Side-chain changes in a minibinder against a bacterial four-helix bundle protein

The target is a bacterial four-helix bundle protein.

Target sequence: MSVKKDKQVRHFTDLVVWKKAHNLFVDIFKKTGDLPRQIGVNTIVDQILRSCGSISANIAEGFNTRTTKHYIHYLDTALNSASETENWLYKIKDCNLLANNIVIPWLDVCSEIEKMLQKMIQNLSKKLTTNH

Starting binder sequence: EEVRDGEVVTLDADEDEDAEAELRVRDDDGRRGRLLVAYDPREDELSAAYIDEDGREARVQVMRFPDDDDRTFVVHGMEDGNSFSLIVRIRR

Co-folded model of the target and the binder:
Amino acid sequence: MSVKKDKQVRHFTDLVVWKKAHNLFVDIFKKTGDLPRQIGVNTIVDQILRSCGSISANIAEGFNTRTTKHYIHYLDTALNSASETENWLYKIKDCNLLANNIVIPWLDVCSEIEKMLQKMIQNLSKKLTTNH
Amino acid sequence: EEVRDGEVVTLDADEDEDAEAELRVRDDDGRRGRLLVAYDPREDELSAAYIDEDGREARVQVMRFPDDDDRTFVVHGMEDGNSFSLIVRIRR
Repeated sequence: MSVKKDKQVRHFTDLVVWKKAHNLFVDIFKKTGDLPRQIGVNTIVDQILRSCGSISANIAEGFNTRTTKHYIHYLDTALNSASETENWLYKIKDCNLLANNIVIPWLDVCSEIEKMLQKMIQNLSKKLTTNH
Repeated sequence: EEVRDGEVVTLDADEDEDAEAELRVRDDDGRRGRLLVAYDPREDELSAAYIDEDGREARVQVMRFPDDDDRTFVVHGMEDGNSFSLIVRIRR
């Protein structure tokens, strides 16, 4: 069987987890742009864009790190930012700022990002311990 | 013989010859597939392909670990996120 193999990822923009985090940010940015300018709304929008942007930023910084320990640190920071983003998504949902058919897919993507990051950290952590 | 999520696989490689392996993989959903890996010592590069249990080719992501051991890679399946994730270590 002749199967074309995928080569090593050479840039963080080719990482699936980065693409998902980046696209989540872009969609949140586009769909929160027309929300009313109120203190509570402004706070939620500012916070979710900051935390969501941090997911992809930390993935990108970790991609080129020189050690497994530093890579785990960046991925763990990205995971923390994904958890914070999930928290703000529940506030958008339960404050009824956007319809559920918008927010629920965002929650699903955020959960997927968290699972991907957890797997990466788990595997990298095994390399640092006794079984690799 | 069957490799599960999170396991480490070692490939023995000569300096001048490609190293190849076919691995039977069980993903997080219990599905079984085949992971084809090849290491090119000239470019110090791992490549991989995944054939799922339905015989279909699926994309994988190969990432390099920046270690003093140098030749450690992570292979992530697949298109719908991480149904498996394996560590491939090249040993000379």

All structures and binding effects described here are model predictions, not experimental findings.

The first design, E57->Q with M63->I, is expected to bind better than the starting binder, the initial baseline. Q57 trades packing against target V3 for a hydrogen bond to the backbone of target K4, which suits its amide. The shorter I63 keeps its contact with target L15 but no longer reaches Y71 or M120. Their separate contributions are unresolved, and both changes enter the baseline.

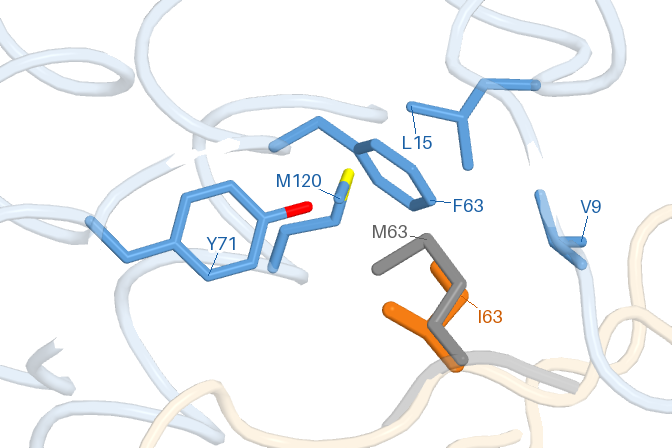
M63->I near target L15, Y71 and M120, with the old side chain in gray, the new one in orange and target residues in blue. Each close-up shows one of several predicted models, with close polar atoms joined by dashes; some don't hold up in repeat predictions, and the text doesn't count them.

For Q61->K, R64->T, D67->Q and V74->T, the computed outcome is strongly negative, with no reliable bound structure. In the baseline, Q61 rests against target V9, L15 and V16 and hydrogen-bonds to the backbone of D14 and V16, while R64 lies against target Q8. Lysine cannot accept hydrogen bonds as glutamine does, which may contribute. The baseline stands.

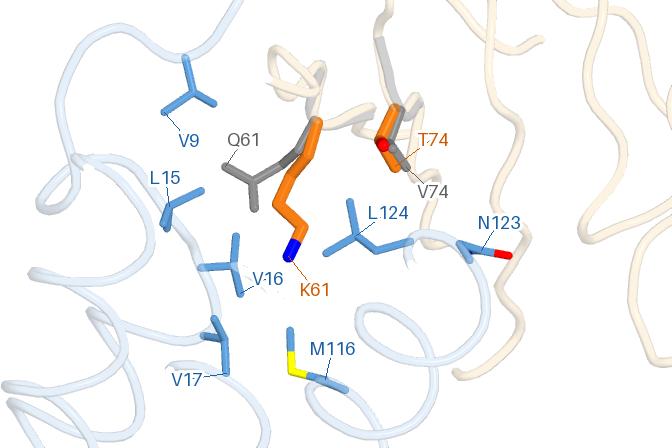
Q61->K and V74->T, laid onto the earlier pose, near target V9, L15, V16, N123 and L124.

With A49->V, P66->E and F84->P, predicted binding deteriorates sharply, and the model cannot place the binder with confidence. The changes remove a small side chain against target K5 and a proline nestled against target T65, R66, T67 and Y71. Proline at 84 may also disrupt a binder strand. None is kept.

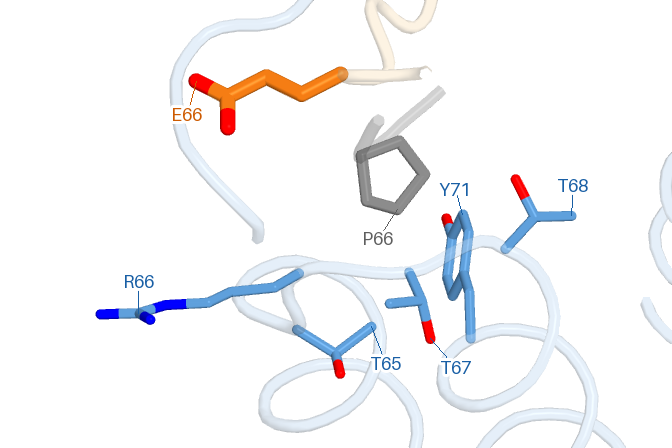
P66->E, laid onto the earlier pose, near target T65, R66, T67, T68 and Y71.

The prediction for V8->E, L36->I and N82->I is enhanced binding. E8 now reaches target K127, a suitable neighbor for an acid. I36 gives up packing against target V3 and only grazes K5, and position 82 has no stable contact before or after. Binder E20 also gains a salt bridge to target K5, so the benefit may be partly indirect. This design becomes the baseline.

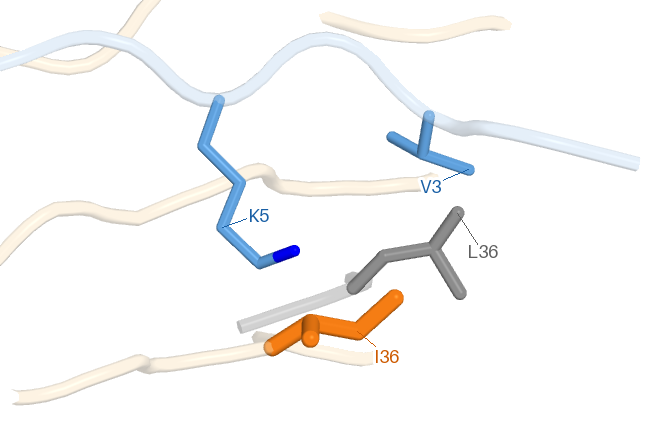
L36->I beside target V3 and K5.

Combining E7->P, A48->E and H76->W yields a binder predicted to grip far less firmly, with no dependable pose. In the baseline, A48 pairs its backbone with target D6, and H76 contacts target Y71 and M120, hydrogen-bonding to the tyrosine. An acid near D6 or a bulky indole at 76 could be responsible. The baseline is retained.

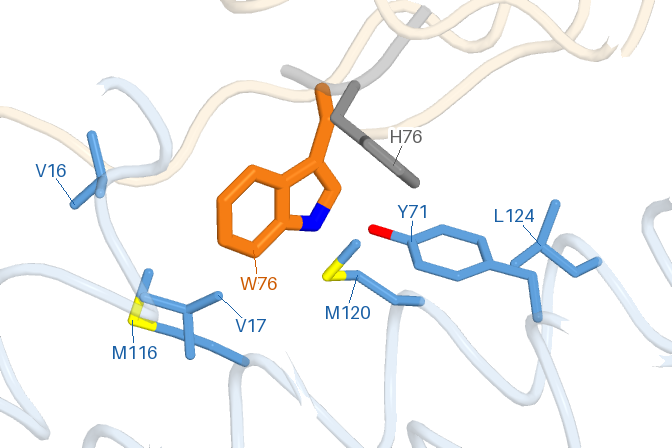
H76->W near target V16, Y71, M116, M120 and L124.

S47->D, A49->M and I87->L are expected to weaken binding greatly. D47 stays against target K5 and adds a hydrogen bond to Q8, but M49 leaves K5 and merely brushes S2. L87 moves from target L124 to K127. The binder shifts and loses the bridge from its E20 to target K5, perhaps because methionine needs more room than alanine. The changes are dropped.

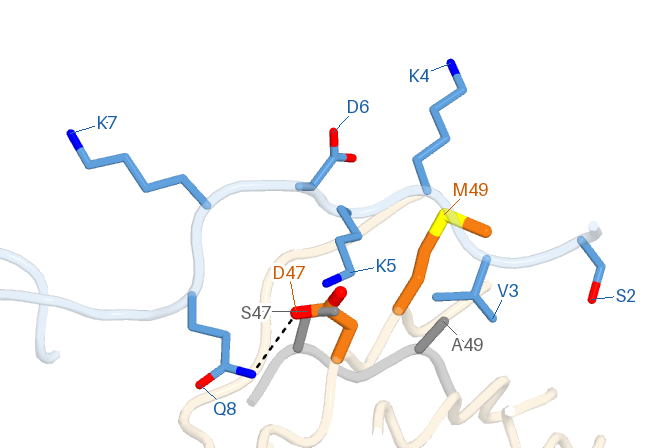
S47->D and A49->M along target S2 to Q8.

Computed against the baseline, R59->K, V75->L, L86->A and R89->E are positive for binding. Position 59 goes from grazing target D6 to packing against V16, and E89 forms a new salt bridge with target K127. Positions 75 and 86 remain out of steady contact. The binder repositions, linking its D5 to target K119 and its G6 backbone to target K126. Better charge pairing with these lysines is a plausible cause, and all four changes carry forward.

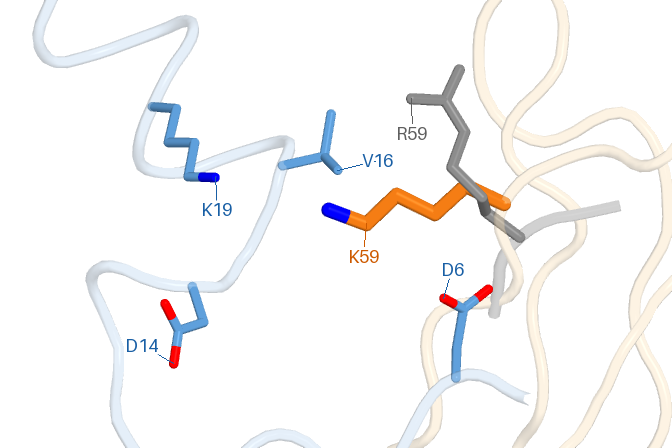
R59->K near target D6, D14, V16 and K19.

With G33->A, G77->Y and I87->P, predicted binding deteriorates. Neither 33 nor 77 makes a steady contact before or after. I87 lies against target K126, whereas P87 only skims N123, and binder V74 and H76 lose their contacts with that asparagine. A looser hold on this target helix may explain the result. The baseline stays.

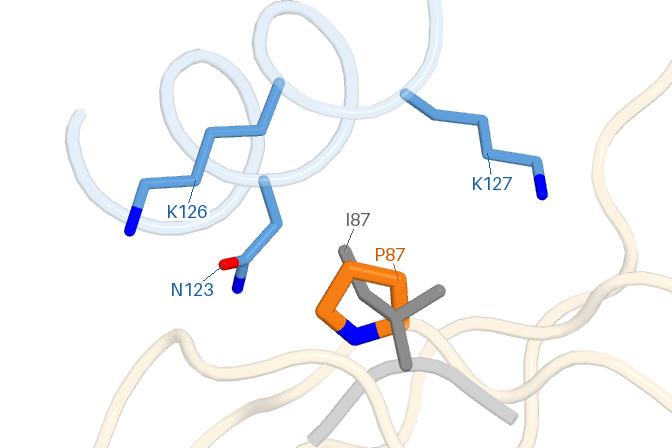
I87->P near target N123, K126 and K127.

The prediction for L46->Y, A48->Q and F65->L is greatly reduced binding. Y46 and Q48 preserve backbone pairing with target Q8 and D6, respectively, and each adds to its contact. However, L65 hardly reaches target T68 and L124, where the phenyl ring packs along with K127, and binder P66 loses target Y71. The lost packing may outweigh the additions. The design is set aside.

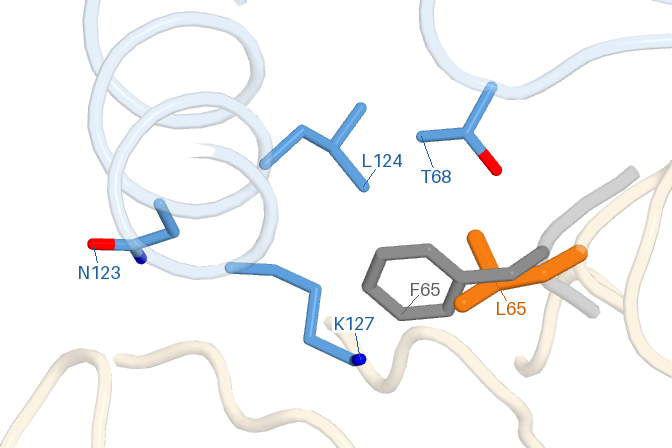
F65->L near target T68, N123, L124 and K127.

Together, T72->F, G77->Y, M78->Q and I87->P yield a binder predicted to grip more firmly. Y77 now lies against target V16 and M116, a nonpolar surface suited to its ring, while Q78 gives up the methionine's contact with V16. F72 leaves target K127 and grazes Q8, and P87 retains the contact with target K126. The same Y77 and P87 appear in a weaker design above, so their effect seems to depend on the accompanying changes. All four join the baseline.

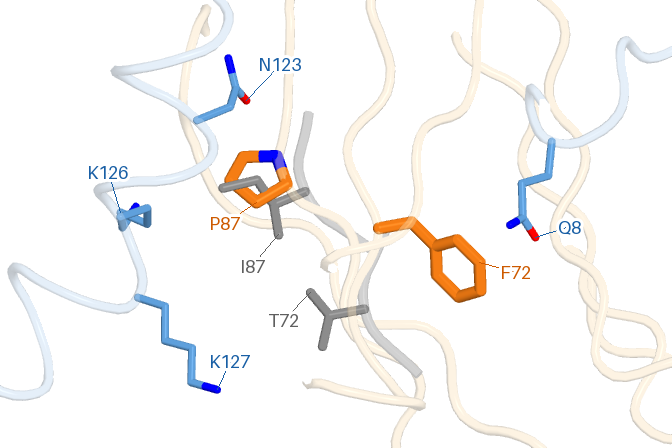
I87->P and T72->F near target Q8, N123, K126 and K127.

D14->E, H76->V and F84->Y are expected to improve binding. None of these positions steadily touches the target before or after, so direct contacts do not explain the gain. Elsewhere, binder L75 meets target M120, V62 meets target K7, and the V60 backbone regains a hydrogen bond to target D6, although other contacts lapse. This design is the new baseline.

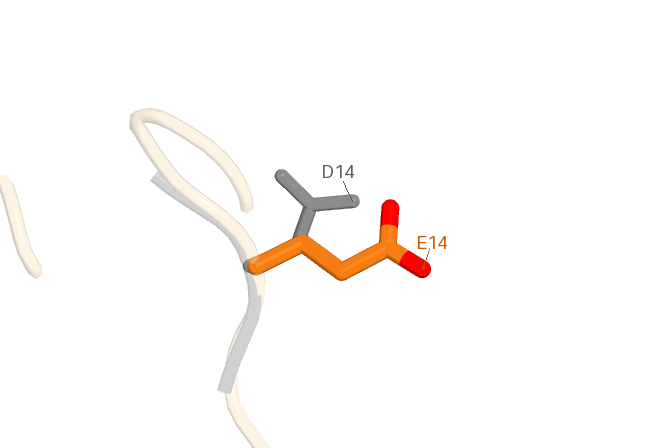
D14->E, with no target residue close enough to be drawn.

For A38->V, F65->W, G81->R and S85->H, the computed outcome is strongly negative. V38 still lies against target K5, but binder E20 and S47 lose that lysine, suggesting crowding. W65 keeps target T68 and L124 and adds N123, while H85 replaces the serine's hydrogen bond to N123 with simple packing. Position 81 still only grazes target M116. The baseline holds.

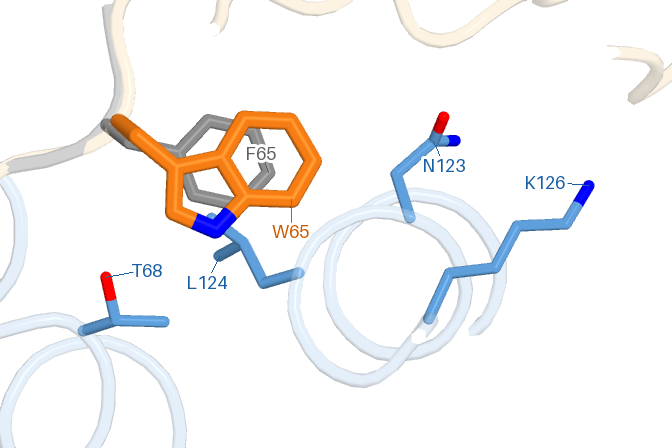
F65->W near target T68, N123, L124 and K126.

With P66->F, R71->Q and P87->H, predicted binding deteriorates. Proline 66 touches target T65 through T68 and Y71, whereas F66 engages only R66. Q71 exchanges contacts with target K126 and L128 for K127, and H87 moves from target K126 to N123, L124 and K127. The new hydrogen bonds at all three positions apparently do not repay the lost fit, and the changes are discarded.

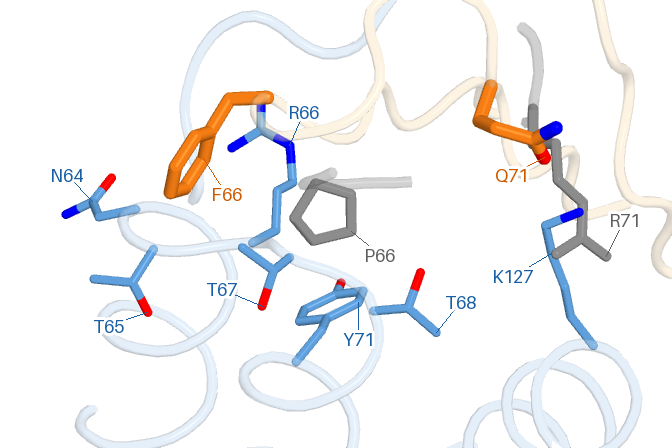
P66->F and R71->Q near target T65 to T68, Y71 and K127.

The prediction for A48->Y, Q61->W and D67->Y is much reduced binding, with no trustworthy complex. Large rings replace the alanine paired with target D6, the glutamine bonded to the backbone of target D14 and V16, and the aspartate bonded to target T68. Crowding and lost hydrogen bonds are both plausible causes. The baseline remains.

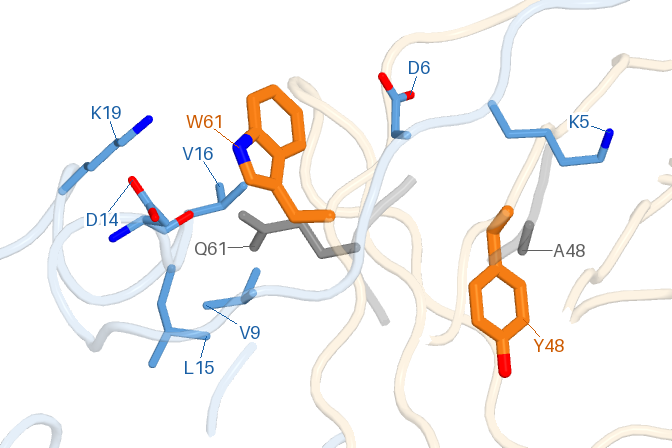
Q61->W and A48->Y near target K5, D6, V9, D14, L15 and V16.

Introducing I36->V, D67->L and F73->Q yields a binder predicted to grip far less firmly. V36 keeps target K5 but loses V3, and L67 cannot make the aspartate's hydrogen bonds to target T68. Polar Q73 makes only glancing contacts, where phenylalanine covers target M120, N123 and L124. The pose moves, probably because these neighboring anchors weaken together. None is adopted.

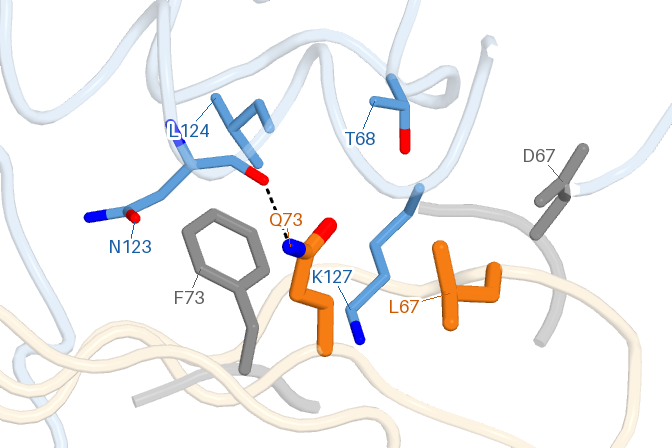
F73->Q and D67->L near target T68, N123, L124 and K127, with the old binder laid onto the new pose.

D5->E and I51->L are expected to leave binding about as it is. E5 preserves the salt bridge with target K119, suggesting that either acid serves. L51 sits more closely against target V3, without evident benefit. The baseline is unchanged.

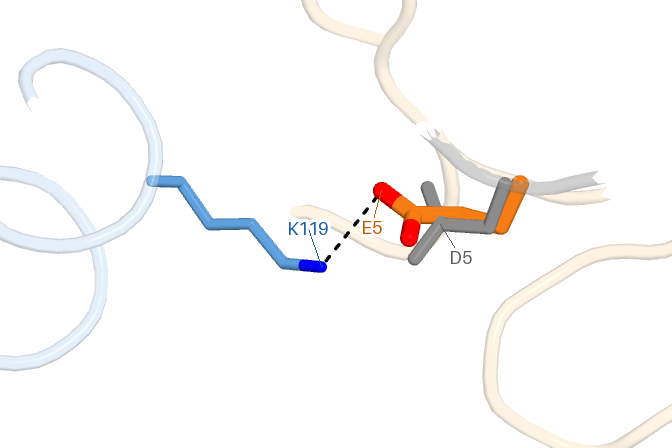
D5->E beside target K119.

Computed against the baseline, S47->E, D67->E and P87->D are negative for binding. E47 keeps the contacts with target K5 and K7. E67 turns from target T67 and T68 to R66, losing the hydrogen bonds to T68, perhaps because of its extra length. D87 leaves target K126 and scarcely reaches K127. These changes are not kept.

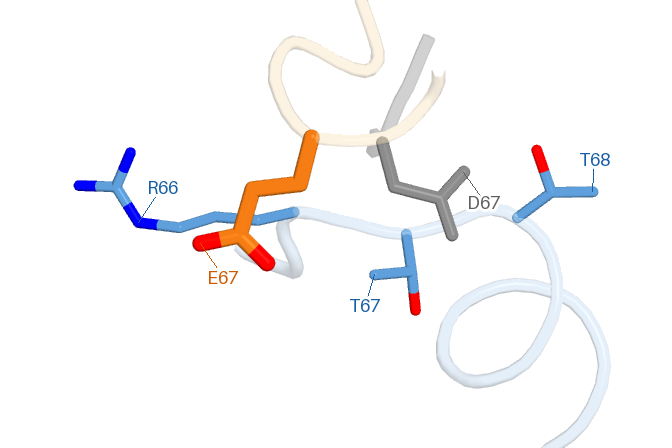
D67->E near target R66, T67 and T68.

The best design overall is the baseline completed by D14->E, H76->V and F84->Y. It is predicted to bind far better than the starting binder, with a confidently modelled interface.

Final binder sequence: EEVRDGEEVTLDAEEDEDAEAELRVRDDDGRRGRLIVAYDPREDELSAAYIDEDGRQAKVQVIRFPDDDDRFFVLVYQEDGISYSAPVEIRR

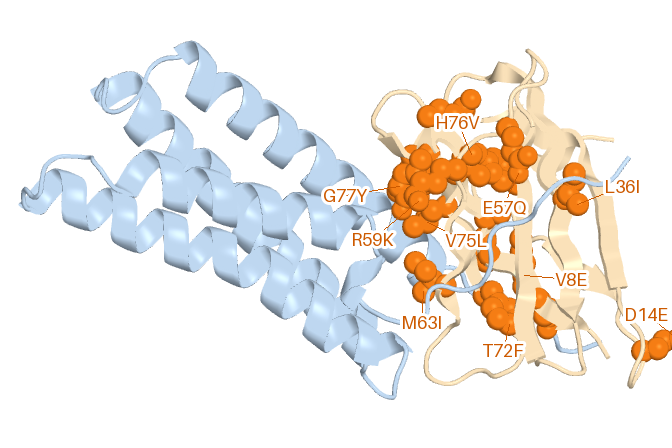
The final complex, with the target in pale blue, the binder in pale orange and side chains that differ from the start as orange spheres.

The predictions favor a binder that holds three target regions, although grouped changes leave each position's role an inference. Along the target's N-terminal segment, they favor backbone pairing of binder A48 with target D6 and binder V62 with target V9, small side chains at binder 38, 47, 48 and 49, and an amide at 61 for the backbone of target D14 and V16. Around target T65 to Y71, they favor phenylalanine at binder 65, proline at 66 and a short acid at 67. On the target's C-terminal helix, nonpolar surfaces at binder F73, L75, Y77 and I82 cover target M116, M120 and L124, while binder S85 hydrogen-bonds to target N123. Acids at binder 5, 20 and 45 complement target K119, K5 and R10, respectively.

The predictions disfavor designs that enlarge binder 38 or 47 to 49, or replace binder Q61, F65, P66, D67 or F73. Acids are not favored indiscriminately despite the target's many lysines, and an added hydrogen bond is no assurance of better predicted binding when existing packing is lost.